Interviewer: Let's begin with the two starting sequences.
Target, a DUF892 family protein from the Terrabacteria group: MSTTFNTLEEKFLGQLPLVYFSEQQFAEALGKMSANATDPMLKSGLQKHLEETKQHATNLETVFFKLGRKPETEKCPICLGLVASGETAMKSAGTDALRDASIVGSSVLVEHYEMAAYKGLVAQAEALGMTEIAGILKGNLQQEEQTAQRLENAAPMMMQKAA
Starting binder, a minibinder of 82 residues: MRSRAELDAAERRLERVRAVVLLFLRTTRGQLRYFGARLADDPDDDQLRALVAALRPAARFYQRQVDQLEREIEEVRRRKAA

Predicted structure:
Amino acid sequence: MSTTFNTLEEKFLGQLPLVYFSEQQFAEALGKMSANATDPMLKSGLQKHLEETKQHATNLETVFFKLGRKPETEKCPICLGLVASGETAMKSAGTDALRDASIVGSSVLVEHYEMAAYKGLVAQAEALGMTEIAGILKGNLQQEEQTAQRLENAAPMMMQKAA
Amino acid sequence: MRSRAELDAAERRLERVRAVVLLFLRTTRGQLRYFGARLADDPDDDQLRALVAALRPAARFYQRQVDQLEREIEEVRRRKAA
Repeated sequence: MSTTFNTLEEKFLGQLPLVYFSEQQFAEALGKMSANATDPMLKSGLQKHLEETKQHATNLETVFFKLGRKPETEKCPICLGLVASGETAMKSAGTDALRDASIVGSSVLVEHYEMAAYKGLVAQAEALGMTEIAGILKGNLQQEEQTAQRLENAAPMMMQKAA
Repeated sequence: MRSRAELDAAERRLERVRAVVLLFLRTTRGQLRYFGARLADDPDDDQLRALVAALRPAARFYQRQVDQLEREIEEVRRRKAA
């Protein structure tokens, strides 16, 4: 499955379809998590982030356009595994409160995954001199960082409710 | 101040919360060991690197909650002994 890249530019361009695919998959997952969440603040926060994630996908389309390319996706096994793991955790929860806690836990992991992915893309875009593209990617990164903080702040109460 | 029965109930509740958080911590640490070994075998997989990079702060996040709960449990136990 791995493709060999001989330049930083090839590596950057090869990653964009994987990240674009991932944002689409995570948006779908956020819809399901929002529907299954019980706590109103968690549900509202997931819905807000669903809209942010759709905007991230649109921002990536803009990045493709600025590179003279059409938006395209490539299946990411890691992303699919994260989505599947989150769905299993929701399904395995025997109470509404434990389900909410499991949703928060899965979401925290996804947010850190996206932060790491975007940090890599930003660093690559900067090294390649793609200042405008790097700015767009930084915007997505900043929203992932903010969401991770909100979820981590909510998690102690979700865990207390689940106990 | 709370009665002994109320302190006993508070301690049991905190212990149940700790057990829930420990489940998430142990799961995250298992994932970190497994995917960390896979990354060592395929160090150029950027998506796997991103996943492993995410598991570390996730584990630290759960560890901080356990530490806080253990401090709270110790405080309740201290009040029960007073």
How does this starting design sit on the target?

Designer: Two binder helices lie against a mostly helical face of the target. On helix 1, Val17, Val21 and Phe24 meet the target's Met159, and Phe24 also reaches the target's Ala101 and Ser102. Helix 2 carries more of the interface. Its Asp46 pairs with the target's Lys11, Gln47 sits against Leu18, Cys76 and Ile78, and Ala50, Leu51 and Ala54 gather around the target's Tyr113. Further along, the binder's Leu55 meets Leu109, Pro57 meets His112, and Phe61 lies against Glu152 and Ala155. No binding has been measured for anything we discuss: the structures are computed, and so is every effect on binding. This design is the current lead until another is predicted to beat it.

Interviewer: The first design carries two mutations on helix 2, Leu55 to Pro and Gln65 to Lys. How would it fare against the target, relative to the current lead?

Designer: In the lead, Leu55 packs against the target's Leu109, while Gln65 only grazes Ala155, Pro156 and Met159. The pair is predicted to be much worse, so the lead stays. The model no longer places the binder with confidence, which leaves no new contacts to read. A likely reason is that proline disrupts a helix when it lands in the middle of one, though the pair doesn't separate that from the effect of Lys65.

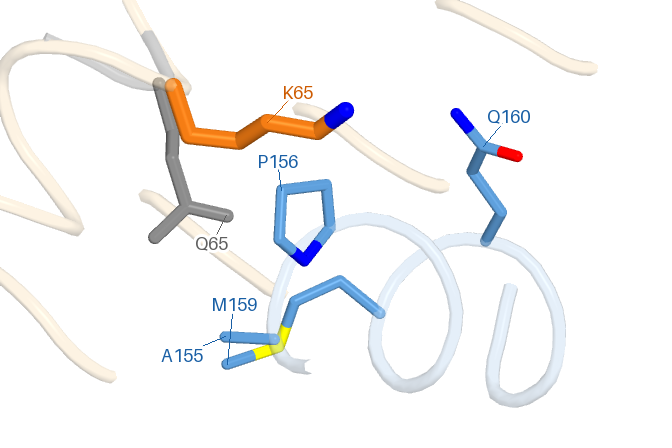
Close-up of the binder's Gln65 to Lys, laid onto the earlier design's pose, with the old side chain gray, the new one orange and the target's Ala155, Pro156, Met159 and Gln160 blue. Here and below, any dashes link polar atoms that lie close in one sampled model; the text follows the consensus of the predictions, so the two can differ.

Interviewer: Next come Val21 to Leu on helix 1 and Ala54 to His on helix 2. What do they do to binding?

Designer: Val21 rests on the target's Met159, and Ala54 fits against His112 and Tyr113. Together the mutations are predicted to impair binding badly, and the lead is unchanged. Again the model can't settle on a trustworthy placement. Histidine is far bulkier than alanine, so crowding at position 54 is a plausible cause, but Leu21 can't be cleared.

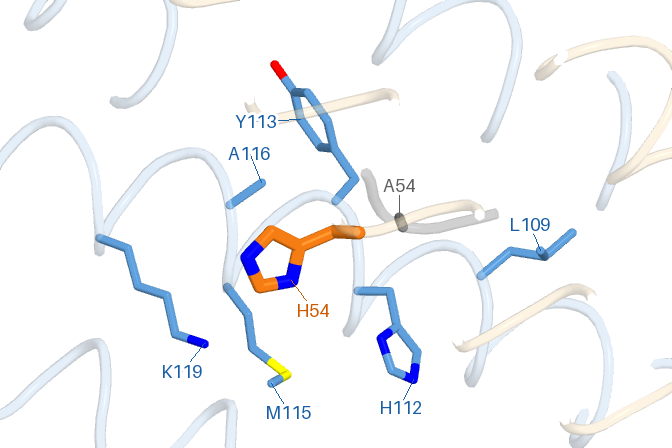
Close-up of the binder's Ala54 to His, with the target's Leu109, His112, Tyr113, Met115, Ala116 and Lys119.

Interviewer: True or false: Arg13 to Gln on helix 1, together with Ala50 to Arg on helix 2, would cost the binder some of its binding.

Designer: Arg13 makes only slight contact with the target's Gln160 and Ala163. Ala50 packs against Tyr113, Ala116 and Ala117. The answer is false: predicted binding is retained, about level with the lead, so the design isn't carried forward. Arg50 keeps all of Ala50's neighbors and adds a hydrogen bond to the target's Gln15, while Gln13 touches what Arg13 did. The long, polar arginine seems to be accommodated here, without a visible payoff.

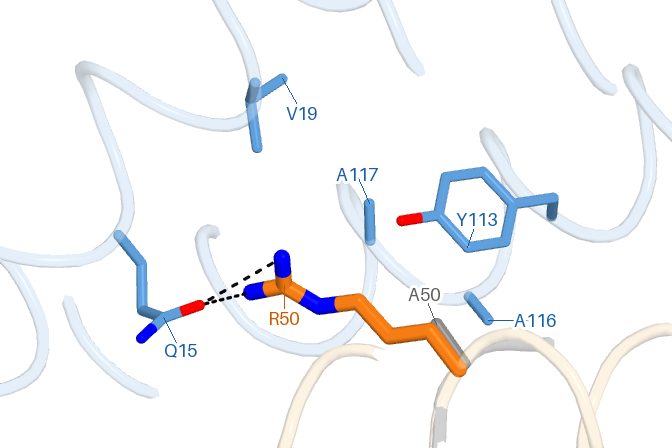
Close-up of the binder's Ala50 to Arg, with the target's Gln15, Val19, Tyr113, Ala116 and Ala117.

Interviewer: Now Asp45 to Asn, in the loop before helix 2, and Arg60 to Gln on helix 2. Up, down or flat?

Designer: Neither original residue has a steady contact with the target. Predicted binding goes up, and this design becomes the current lead. Asn45 and Gln60 don't touch the target steadily either. The one contact gained is elsewhere, where the binder's Val20 now packs on the target's Ala163. Both mutations remove a charge, but the contacts don't explain the gain or say which mutation matters.

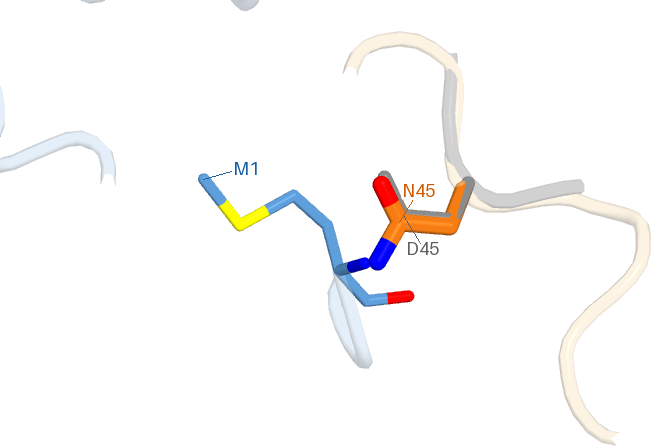
Close-up of the binder's Asp45 to Asn, with the target's Met1.

Interviewer: On that new lead, take Ala54 to Glu and Phe61 to Tyr, both on helix 2. Better, worse or on par?

Designer: Ala54 sits against the target's His112 and Tyr113, and Phe61 against Glu152 and Ala155. The design is expected to be far worse than the lead, which stays. No reliable pose comes out of the model. Glutamate brings both size and charge to a snug spot, which may be the trouble, but Tyr61 changes at the same time and could share the blame.

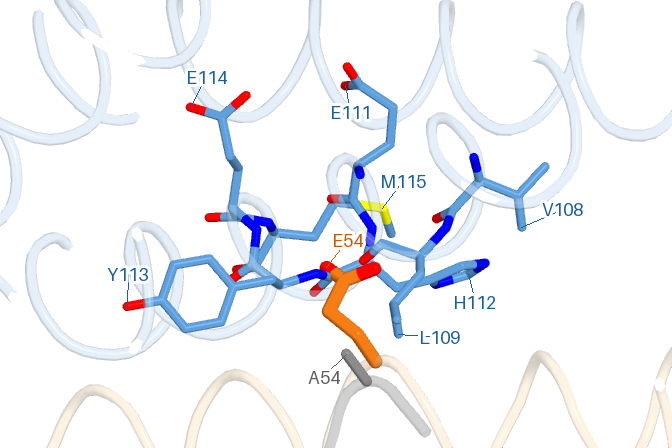
Close-up of the binder's Ala54 to Glu, laid onto the earlier design's pose, with the target's Val108, Leu109, Glu111, His112, Tyr113, Glu114 and Met115.

Interviewer: Explain what Gln31 to Met on helix 1 and Phe61 to Ile on helix 2 do to the binding.

Designer: Gln31 lightly brushes the target's Ser85 and Leu109, whereas Phe61 packs firmly on Glu152 and Ala155. The modelled effect is a large loss, and the lead holds. The predicted placement falls apart, so there are no new contacts to compare. Isoleucine is greasy but lacks phenylalanine's flat ring, which may be what this spot misses. Met31 remains a possible contributor.

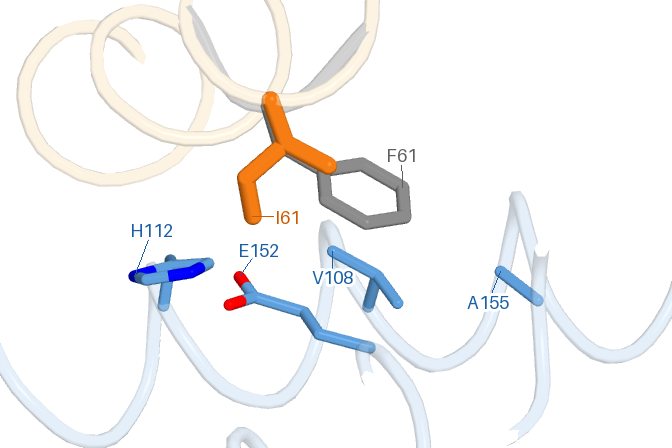
Close-up of the binder's Phe61 to Ile, laid onto the earlier design's pose, with the target's Val108, His112, Glu152 and Ala155.

Interviewer: True or false: Val17 to Asp on helix 1, with Leu48 to Phe on helix 2, would cost the binder binding.

Designer: Val17 packs against the target's Met159, Gln160 and Ala163, and Leu48 only just reaches Ile78. True, binding is predicted to be lost, and by a wide margin, so the lead stands. The model offers no placement worth trusting. Aspartate puts a negative charge where a greasy side chain met methionine and alanine, a likely penalty. The part played by Phe48 is unknown.

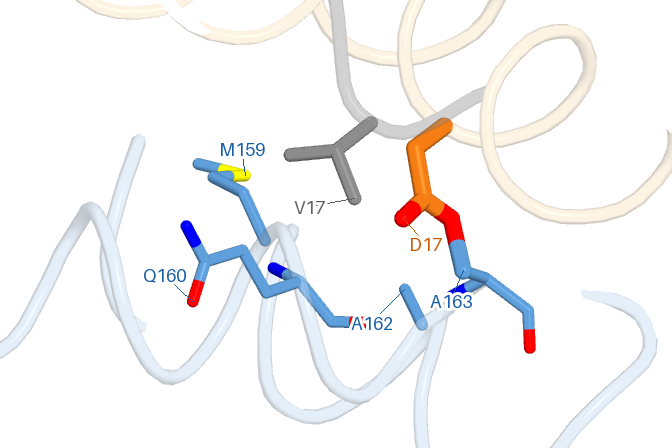
Close-up of the binder's Val17 to Asp, with the target's Met159, Gln160, Ala162 and Ala163.

Interviewer: Asp42 to Leu in the loop, and Ala53 to Ile on helix 2. Does binding go up, down or stay flat?

Designer: Asp42 has no steady contact with the target, and Ala53 barely meets Ala116. Flat, by prediction, so the lead isn't replaced. Ile53 now packs properly on the target's Ala116, and Leu42 still touches nothing steadily. The larger greasy side chain finds a neighbor, yet that extra contact doesn't translate into a predicted gain.

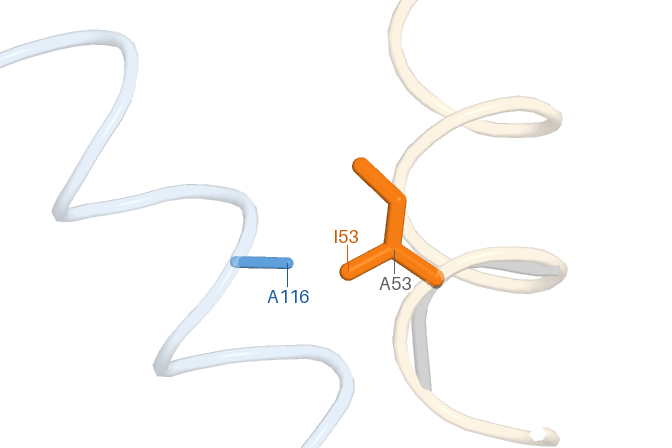
Close-up of the binder's Ala53 to Ile, with the target's Ala116.

Interviewer: Two mutations on helix 1 now, Val20 to Thr and Phe24 to Ser. How does that design compare with the current lead?

Designer: Val20 packs on the target's Ala163, and Phe24 on Ala101, Ser102 and Met159. It is predicted to be much worse, and the lead remains. The model loses its confident placement of the binder. Both replacements are more polar, and serine is also much smaller than phenylalanine, so lost greasy contact is the probable cause. How the damage divides between the two is open.

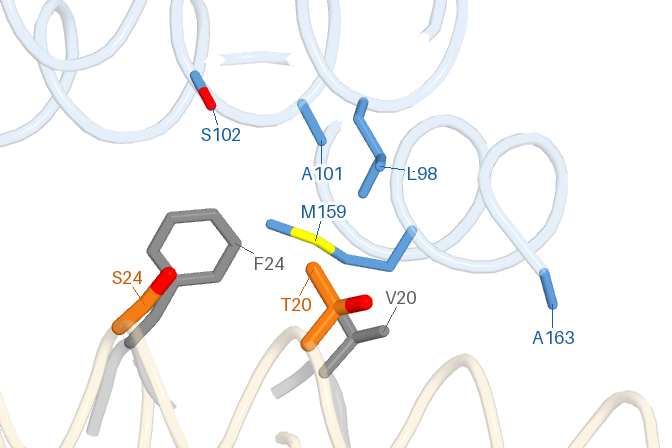
Close-up of the binder's Phe24 to Ser and Val20 to Thr, with the target's Leu98, Ala101, Ser102, Met159 and Ala163.

Interviewer: Phe61 to Tyr returns, this time with Asp42 to Asn. What does the pair do to binding?

Designer: Phe61 still packs on the target's Glu152 and Ala155, and Asp42 still has no steady contact. The pair is predicted to impair binding severely, leaving the lead in place. Here the pose survives: Tyr61 keeps both neighbors, and its side chain even adds a hydrogen bond to the backbone of the target's Glu152. So the contacts don't explain the drop. Since Asn42 doesn't touch the target, suspicion leans toward Tyr61, without proof.

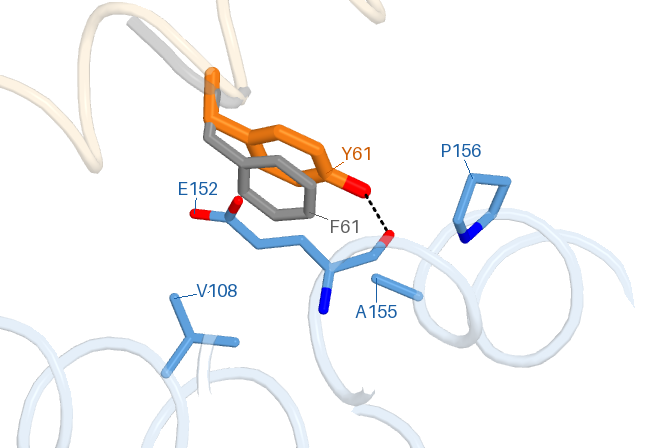
Close-up of the binder's Phe61 to Tyr, with the target's Val108, Glu152, Ala155 and Pro156.

Interviewer: True or false: Pro57 to Ala on helix 2, a single mutation, would cost the binder some of its binding.

Designer: Pro57 packs on the target's His112. False: predicted binding improves by a large margin, and this design becomes the current lead. Ala57 packs on the same His112, so the contact list hardly moves. The benefit probably comes from the helix itself, because alanine suits a helix and proline doesn't. With nothing else changed, the credit belongs to this mutation.

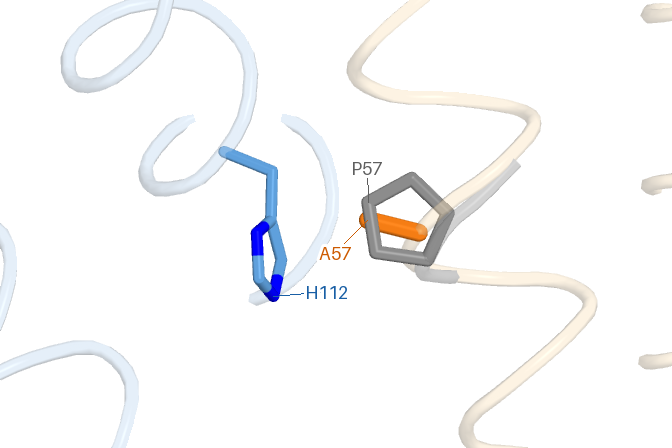
Close-up of the binder's Pro57 to Ala, with the target's His112.

Interviewer: With Ala57 in place, add Val20 to Leu on helix 1 and Leu55 to Tyr on helix 2. Up, down or flat?

Designer: Val20 packs on the target's Met159 and Ala163, and Leu55 on Leu109. Up, the model says, and the pair is carried forward as the current lead. Leu20 keeps its neighbors and adds Ala162, while Tyr55 stays on Leu109. Elsewhere, the binder's Phe61 gains Val108 and Tyr62 gains Met159. Asp46 loses a hydrogen bond to the target's Gln15, and Arg49 no longer sits close to the like-charged Lys11. The wider greasy contact probably helps, but the two mutations can't be ranked.

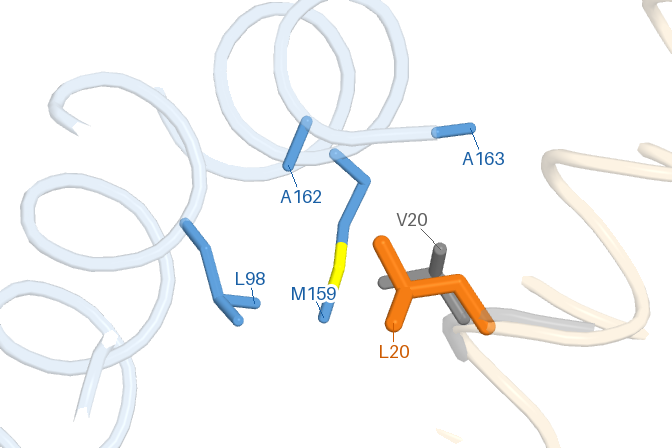
Close-up of the binder's Val20 to Leu, with the target's Leu98, Met159, Ala162 and Ala163.

Interviewer: Gln65 to Tyr, alone, on helix 2. Is it better than the current lead, worse or on par?

Designer: Gln65 makes only faint contact with the target's Ala155, Pro156 and Met159. The design is likely on par, so the lead isn't replaced. Tyr65 does far more locally: it packs on Pro156 and Met159, and its side chain hydrogen-bonds to Gln160 and to the backbone of Pro156. In exchange, the binder's Val17 and Tyr62 lose their packing on Met159, and Phe61 loses Val108. The gains and losses appear to cancel.

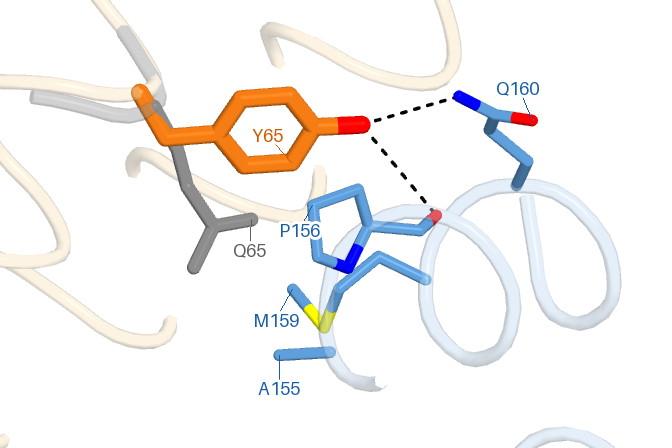
Close-up of the binder's Gln65 to Tyr, with the target's Ala155, Pro156, Met159 and Gln160.

Interviewer: Explain the effect of Arg16 to Leu on helix 1 with Phe61 to Gln on helix 2.

Designer: Arg16 barely meets the target's Ala163, while Phe61 now packs on Val108, Glu152 and Ala155. The computed result is a heavy loss of binding, and the lead is kept. The model can't place this binder reliably. Glutamine swaps a greasy aromatic ring for a polar chain, a reasonable explanation, although Leu16 may contribute.

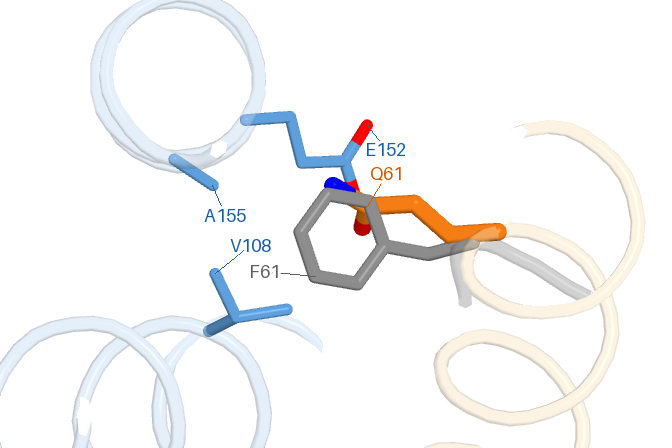
Close-up of the binder's Phe61 to Gln, laid onto the earlier design's pose, with the target's Val108, Glu152 and Ala155.

Interviewer: True or false: Arg16 to Tyr on helix 1 and Gln47 to Met on helix 2 would cost the binder binding.

Designer: Arg16 has that same slight contact with Ala163, and Gln47 packs on the target's Leu18, Cys76 and Ile78. True, a large loss is predicted, and the lead stays as it is. No dependable pose emerges. Methionine is greasy like those neighbors, so simple polarity matching would not have foretold this, and the contacts don't say which mutation is responsible.

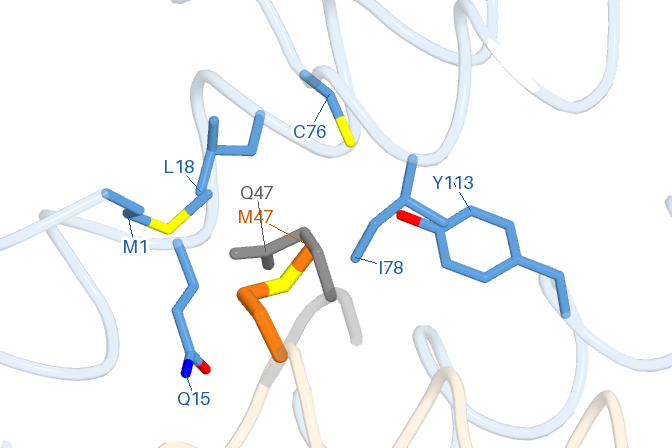
Close-up of the binder's Gln47 to Met, with the target's Met1, Gln15, Leu18, Cys76, Ile78 and Tyr113.

Interviewer: So which design ends up as the overall best?

Designer: The one with Ala57, Leu20 and Tyr55, on top of Asn45 and Gln60. It is predicted to bind far better than the starting design, and its modelled interface is confident.
Final binder: MRSRAELDAAERRLERVRALVLLFLRTTRGQLRYFGARLADDPDNDQLRALVAAYRAAAQFYQRQVDQLEREIEEVRRRKAA

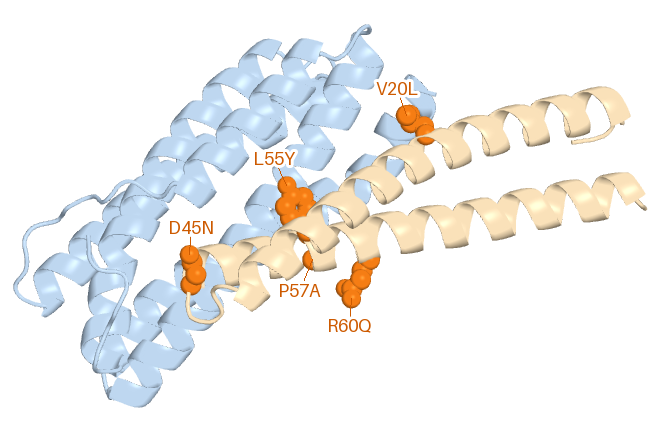
The whole final complex, with the target pale blue, the binder pale orange and the side chains that differ from the start shown as orange spheres.

Interviewer: What, then, does this target want from a binder?

Designer: The predictions favor a greasy strip on helix 1, where Val17, Leu20, Val21 and Phe24 face the target's Met159 and its surroundings. Designs that put aspartate at 17, or threonine at 20 with serine at 24, are predicted to lose heavily.

On helix 2, they favor phenylalanine at 61, against the target's Val108, Glu152 and Ala155. Tyrosine, isoleucine and glutamine there all appear in designs with large predicted losses, though always beside a second mutation. Position 54 seems to want something small beside His112 and Tyr113, since the designs with histidine or glutamate both fare far worse, again in pairs. Leu51 fits the greasy patch of Ile78, Leu82 and Tyr113, and Tyr55 suits Leu109. Gln47 is best kept, because the only design that changes it loses badly. Asp46 opposite the target's Lys11, and Arg64 opposite Glu152, offer matched charges, but no design tests either one.

The clearest lesson is to avoid proline within helix 2: replacing Pro57 is a large predicted gain on its own, and the design that introduces Pro55 is a large predicted loss. Positions 50, 53 and 65 look more forgiving, as larger side chains there add contacts without improving predicted binding. A longer contact list, then, is not a reliable sign of a better binder.